# Mutations in a nanobody designed against a ParB N-terminal domain-containing protein

The starting design was a 123-residue nanobody (VHH) modelled against a ParB N-terminal domain-containing protein from the Terrabacteria group. All structures and binding effects described here were predicted by computation, and none was measured in a laboratory.

Target sequence: MATYYDIKCLPLVNNVDKEKVEEIKNSILTNGWKGCPILYTDLGLVTGSHRLAALQSIEETEDYNDVLDENIAEDVSDIINDYCEKNDTYWDEIDFSYLRDIFAGTWVEEYKDEIEEW

Starting nanobody sequence: EVQLVESGGGLVQPGGSLRLSCAASGFMFSSNIMSWVRQAPGKGLEWIGRIFIFMSIDYNPSLESLVTISRDNSKNTLYLQMNSLRAEDTATYYCARDRGQSLYPSIDDLIYWGQGTTVTVSS

Residues were numbered sequentially along each chain, not by an antibody scheme. The nanobody met the target mainly through its second complementarity-determining region (CDR2), which lay along the target loop from Pro11 to Asn14 and reached a hydrophobic patch formed by target Leu43, Leu45, Val46, Phe96 and Leu99. CDR1 lay against the acidic target loop bearing Asp92, Glu93 and Asp95. The backbone of framework residue Ile69 formed a hydrogen bond with target Asn14, and CDR3 made no steady contact.

All mutations were in the nanobody. Each design was made from, and compared with, the incumbent, meaning the best design up to that point.

## Phe52 to Ile and Ser56 to His

In CDR2, Phe52 rested against target Pro11 and Leu43, and Ser56 against target Pro11 and Leu12. With Ile and His in their respective places, the design ranked far worse. It could not be placed reliably on the target. Lost aromatic surface or crowding by the histidine may have been responsible, but the two were not separated.

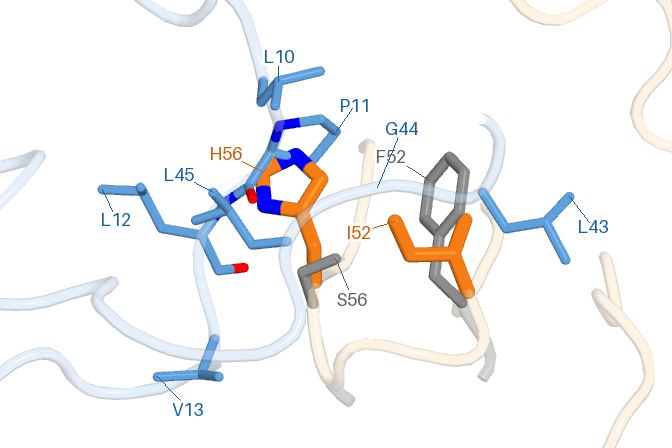
Phe52 to Ile and Ser56 to His, overlaid on the incumbent's pose, with old side chains in gray, new ones in orange and target residues, including Pro11, Leu12 and Leu43, in blue. These views use one predicted model apiece and draw its polar contacts as dashes; the text goes by what most predictions agree on, which may be fewer bonds.

## Met28 to Thr

Met28 in CDR1 lay against target Glu93. Predicted affinity was lower with Thr, and the binding pose became uncertain. The long, flexible methionine may have reached a surface that the short, branched threonine could not.

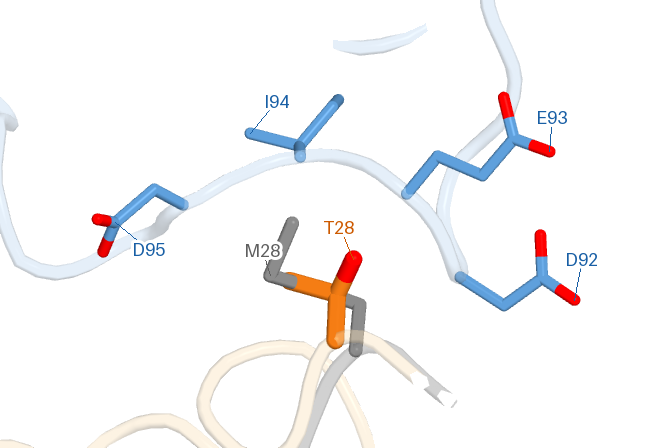
Met28 to Thr beside target Asp92, Glu93, Ile94 and Asp95.

## Ser56 to Lys

Ser56, next to target Pro11 and Leu12, was mutated alone to Lys. The predicted effect was strongly negative, and no dependable pose emerged. Although the target was acidic overall, this position faced nonpolar residues and probably had little room for a long, charged side chain.

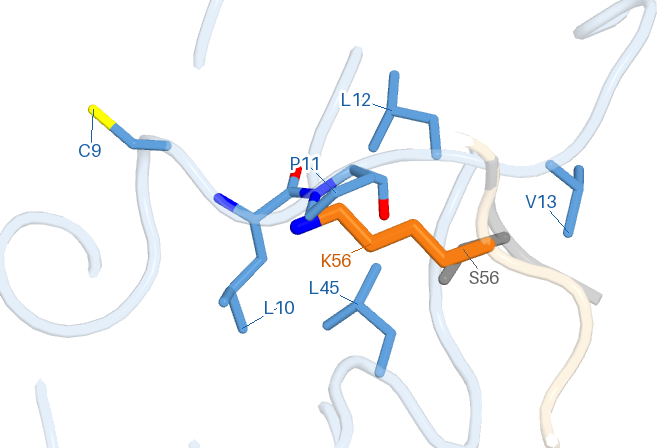
Ser56 to Lys, overlaid on the incumbent's pose, near target Pro11, Leu12 and Val13.

## Asp58 to Asn

Asp58 in CDR2, which touched target Pro11, was replaced by its neutral counterpart, Asn. The design ranked about the same, and the mutation was not kept. Asn58 also touched Pro11, suggesting that this contact did not depend on a negative charge.

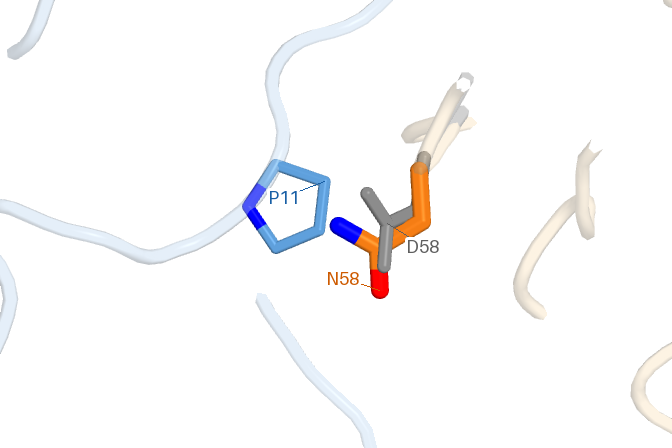
Asp58 to Asn beside target Pro11.

## Phe54 to Ser and Tyr59 to His

Phe54 in CDR2 sat among target Leu45 and Val46 in a strand, Phe96 in a loop and Leu99 in a helix, while nanobody Tyr59 hydrogen-bonded to target Asn14. Mutating Phe54 to Ser and Tyr59 to His was expected to reduce affinity greatly. The resulting complex was too uncertain for contacts to be assigned. A small, polar serine would probably leave the hydrophobic patch uncovered, though His59 may have added to the loss.

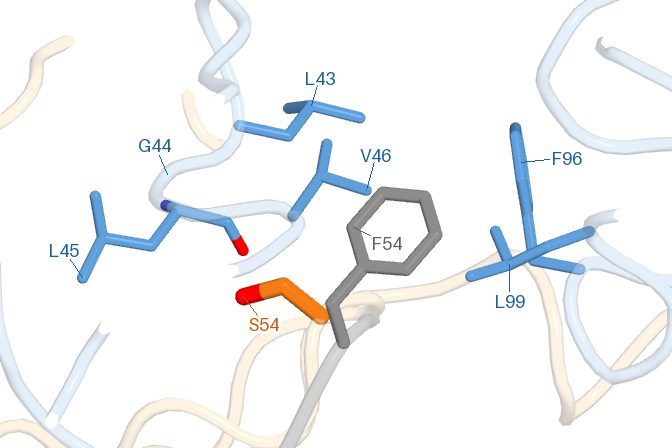
Phe54 to Ser, overlaid on the incumbent's pose, with target Leu45, Val46, Phe96 and Leu99.

## Ser30 to Gly and Ile57 to Met

Ser30 in CDR1 formed a hydrogen bond with target Asp95. Ile57 in CDR2 touched target Val13 and Asn14, and its backbone hydrogen-bonded to that of target Leu12. The design carrying Gly30 and Met57 ranked worse and had no well-defined pose. Glycine lacks a hydroxyl, and methionine lacks the branch at the beta carbon that favors an extended backbone, so either mutation could have contributed.

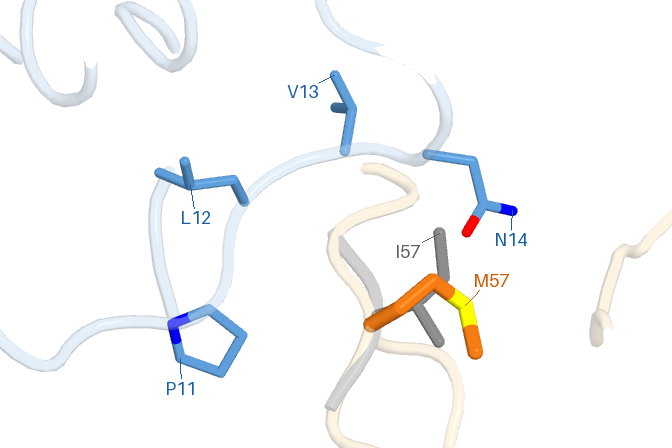
Ile57 to Met along the target loop from Pro11 to Asn14.

## Ile57 to Leu

Ile57, lying along target Leu12, Val13 and Asn14, was next mutated alone to its isomer Leu. Predicted affinity was lower, and the nanobody's placement was unreliable. Because size and hydrophobicity hardly changed, the result pointed to shape: moving the branch away from the backbone may have weakened the pairing with the target loop.

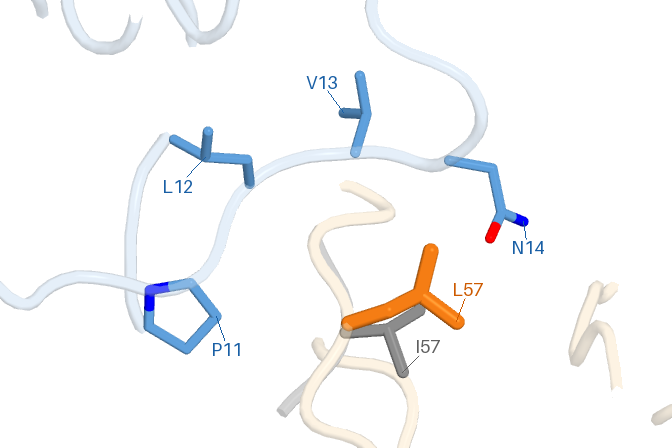
Ile57 to Leu beside target Leu12, Val13 and Asn14.

## Ser31 to Asp and Phe54 to Leu

Ser31 in CDR1 touched target Asp92, and Phe54 covered the target's hydrophobic patch. Introducing Asp31 and Leu54 had a large negative predicted effect and left no trustworthy pose. The new carboxylate may have been repelled by the acidic loop, and leucine may have covered less of the patch than the aromatic ring had.

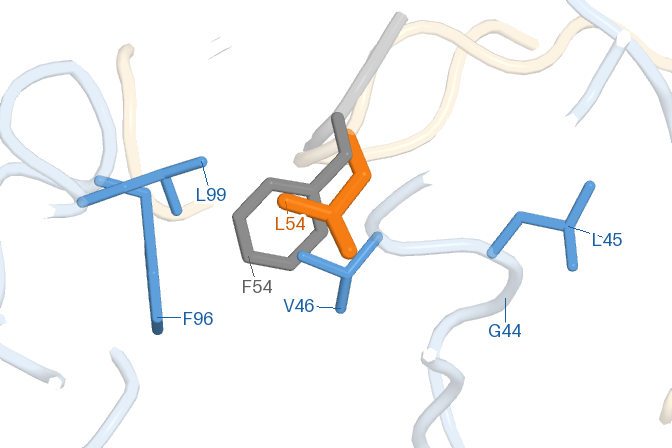
Phe54 to Leu, overlaid on the incumbent's pose, among target Leu45, Val46, Phe96 and Leu99.

## Phe54 to Ile and Asp58 to Trp

Phe54, on the hydrophobic patch, became Ile, and Asp58, beside target Pro11, became Trp. This design ranked far worse than the incumbent, which was still the starting design. Its contacts could not be established. Isoleucine may have been a poor substitute for a flat ring, and the earlier tolerance of Asn58 did not imply room for a much larger tryptophan.

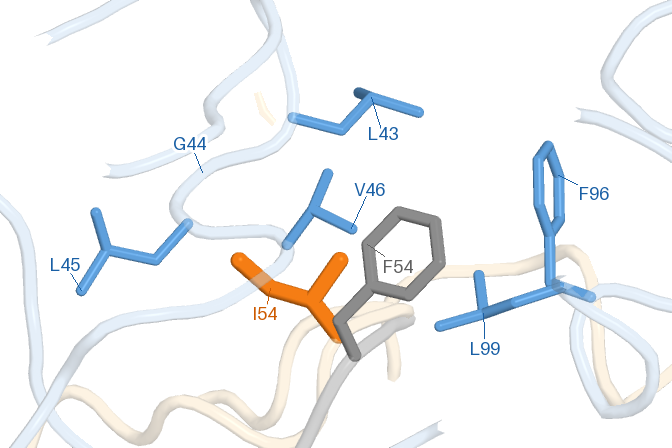
Phe54 to Ile, overlaid on the incumbent's pose, near target Leu43, Leu45, Val46, Phe96 and Leu99.

## Ile57 to Thr

Ile57, paired with the backbone of target Leu12 and touching target Val13 and Asn14, was mutated to Thr. Predicted affinity was higher, and this design became the incumbent. Thr57 kept the backbone pairing and the contact with Asn14. It no longer touched Val13, but added hydrogen bonds to Asn14 and to the Leu12 backbone. Threonine is beta-branched like isoleucine, unlike leucine or methionine, so it probably preserved the backbone shape while offering a hydroxyl to nearby polar groups.

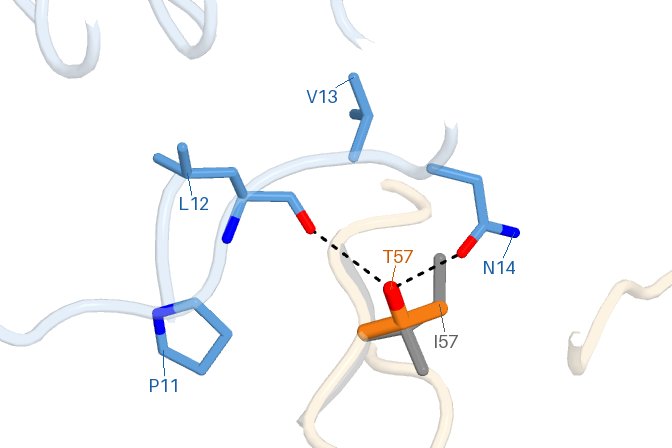
Ile57 to Thr with target Pro11, Leu12, Val13 and Asn14.

## Ile53 to Val

In the new incumbent, Ile53 of CDR2 rested against target Leu43 and Phe96. Shortening it to Val gave a design that ranked better, and Val53 was carried forward with Thr57. Valine touched the same target residues, so the contacts did not explain the gain. The smaller side chain may simply have fitted more easily.

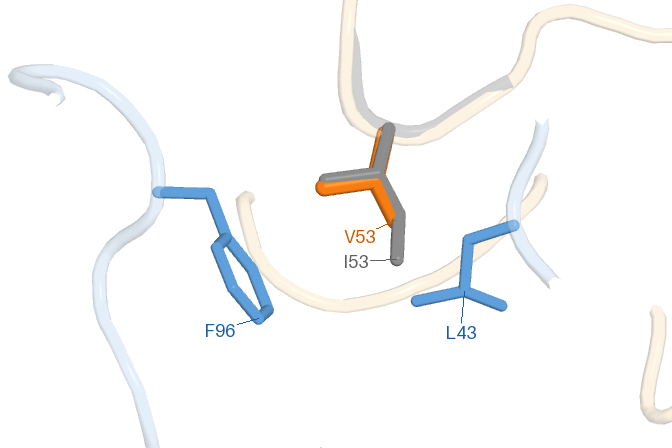
Ile53 to Val beside target Leu43 and Phe96.

## Tyr59 to Thr

Tyr59, a hydrogen-bond partner of target Asn14, was replaced by Thr. The mutation was expected to reduce affinity and was not kept. Thr59 made no steady contact with the target. Nanobody Ser56 gained a hydrogen bond to the backbone of target Pro11, but Thr57 lost its added bond to the target Leu12 backbone and its packing against Asn14. Tyrosine's length probably let it both reach Asn14 and help hold its neighbors in position.

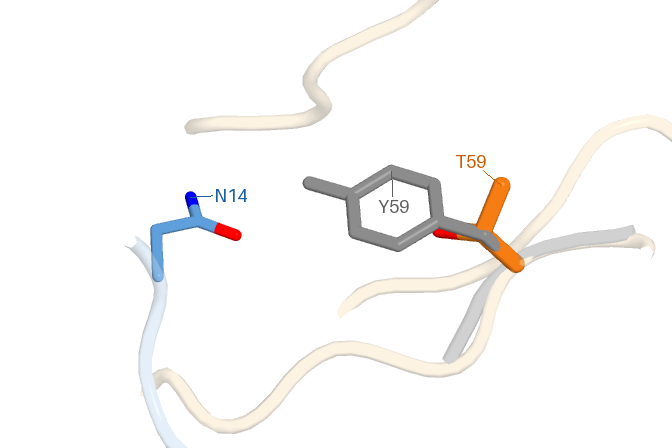
Tyr59 to Thr near target Asn14.

## Phe54 to Val and Ser56 to Asn

Phe54, on the hydrophobic patch, was mutated to Val, together with Ser56, beside target Pro11 and Leu12, to Asn. Predicted affinity was much lower, with no reliable model of the complex. Every replacement of Phe54 had accompanied a large predicted loss, consistent with a need for the ring, although each came with a second mutation. Here Asn56 may also have crowded the target loop.

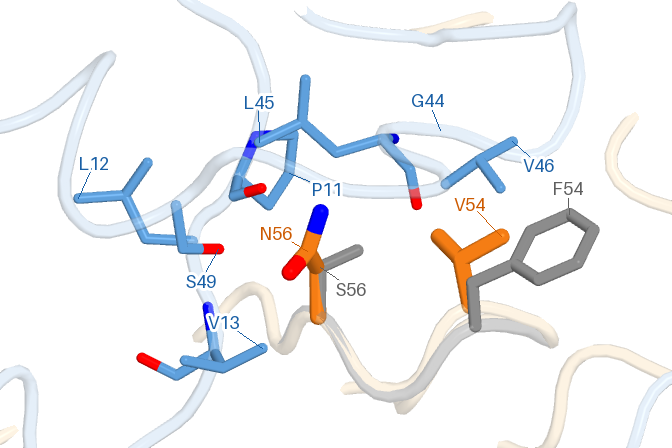
Phe54 to Val and Ser56 to Asn, overlaid on the incumbent's pose, with target Pro11, Leu12, Leu45 and Val46.

## Asn32 to His and Ile111 to Asp

Asn32 in CDR1 only grazed target Asp92, and Ile111 in CDR3 had no steady contact with the target. The predicted effect of His32 and Asp111 together was positive, and both joined Val53 and Thr57 in the incumbent. His32 settled against Asp92, whereas Asp111 still made no lasting contact. The larger, polar imidazole ring may have suited the acidic loop, but an indirect contribution from Asp111 could not be excluded.

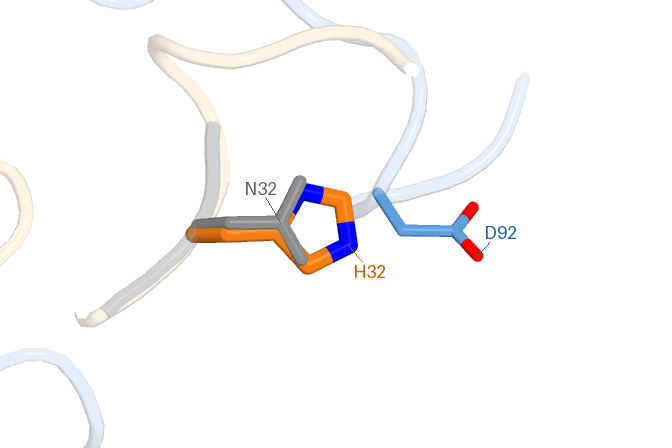
Asn32 to His beside target Asp92.

## Ser56 to Asp

Ser56, still against target Pro11 and Leu12, was mutated to Asp. The design ranked far worse. Asp56 instead touched target Val13 and hydrogen-bonded to target Ser49. Elsewhere, nanobody Phe52 gained a contact with target Gly44, and nanobody Asn73 a hydrogen bond to target Ser97. These additions may have reflected a shifted, less favorable fit. As both Lys and Asp fared poorly at position 56, limited space or the cost of burying a charge seemed more likely than a preference for either sign.

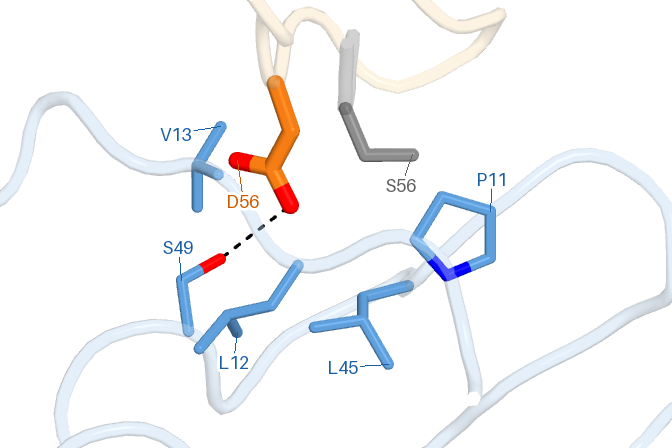
Ser56 to Asp with target Pro11, Leu12, Val13, Leu45 and Ser49.

## Ser31 to Trp and Phe52 to Met

In the incumbent, Ser31 hydrogen-bonded to the backbone of target Asp92 and touched both that residue and target Phe96. Nanobody Phe52 lay against target Pro11 and Leu43. Substituting Trp31 and Met52 was expected to reduce affinity sharply, and the pose was poorly determined. Tryptophan may have been too bulky for the serine's place, and methionine, like isoleucine earlier, may have failed to replace the ring at position 52.

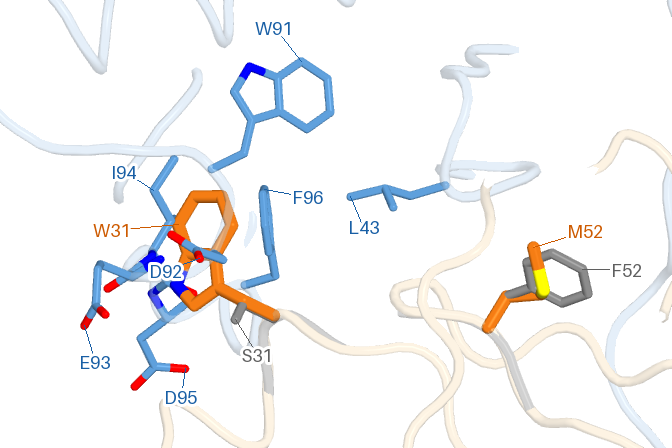
Ser31 to Trp and Phe52 to Met, overlaid on the incumbent's pose, with target Leu43 and the loop from Trp91 to Phe96.

## Met55 to His

Met55 in CDR2, in only glancing contact with target Val13 and Asn14, was mutated to His. Predicted affinity was essentially unchanged, so the incumbent was retained. His55 brushed the same residues just as lightly, suggesting that this side chain contributed little to the interface.

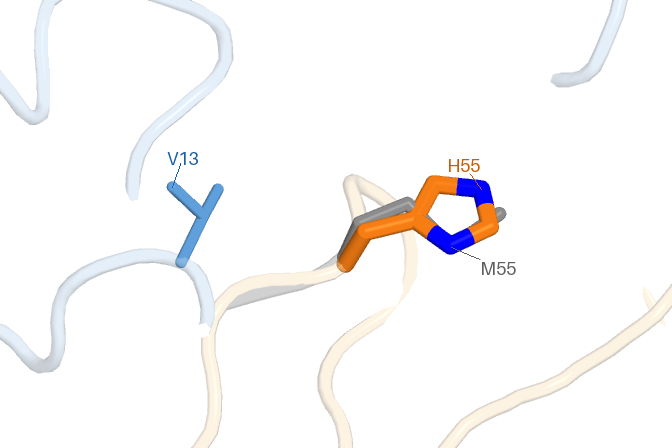
Met55 to His near target Val13.

## The final design and what the predictions favored

The best design combined Asn32 to His, Ile53 to Val, Ile57 to Thr and Ile111 to Asp. It ranked far better than the starting design, and its interface was predicted with confidence.

Final nanobody sequence: EVQLVESGGGLVQPGGSLRLSCAASGFMFSSHIMSWVRQAPGKGLEWIGRIFVFMSTDYNPSLESLVTISRDNSKNTLYLQMNSLRAEDTATYYCARDRGQSLYPSIDDLDYWGQGTTVTVSS

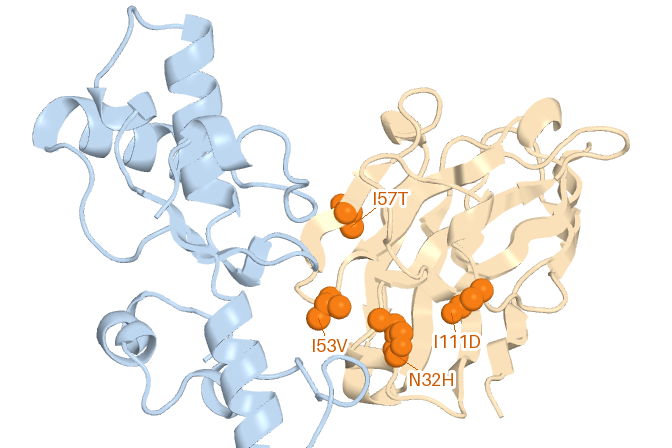
The final complex, with the target in pale blue, the nanobody in pale orange and the side chains that differ from the starting design as orange spheres.

The predictions favored a binder whose CDR2 covered the target's hydrophobic patch with Phe52, Val53 and Phe54. The two aromatic rings appeared important, although neither was mutated alone. Along the target loop from Pro11 to Asn14, the preferred residues were a small serine at position 56, a beta-branched, hydrogen-bonding threonine at 57 and a tyrosine at 59 long enough to reach target Asn14. Against the acidic target loop, Met was preferred to Thr at position 28, while support for hydrogen-bonding Ser30 and Ser31 and for His32 came only from paired mutations.

Binder positions 55 and 58 tolerated His and Asn, respectively. The predictions argued against larger or charged residues at 56, nonaromatic replacements at 52 and 54, loss of beta-branching at 57 and a short side chain at 59.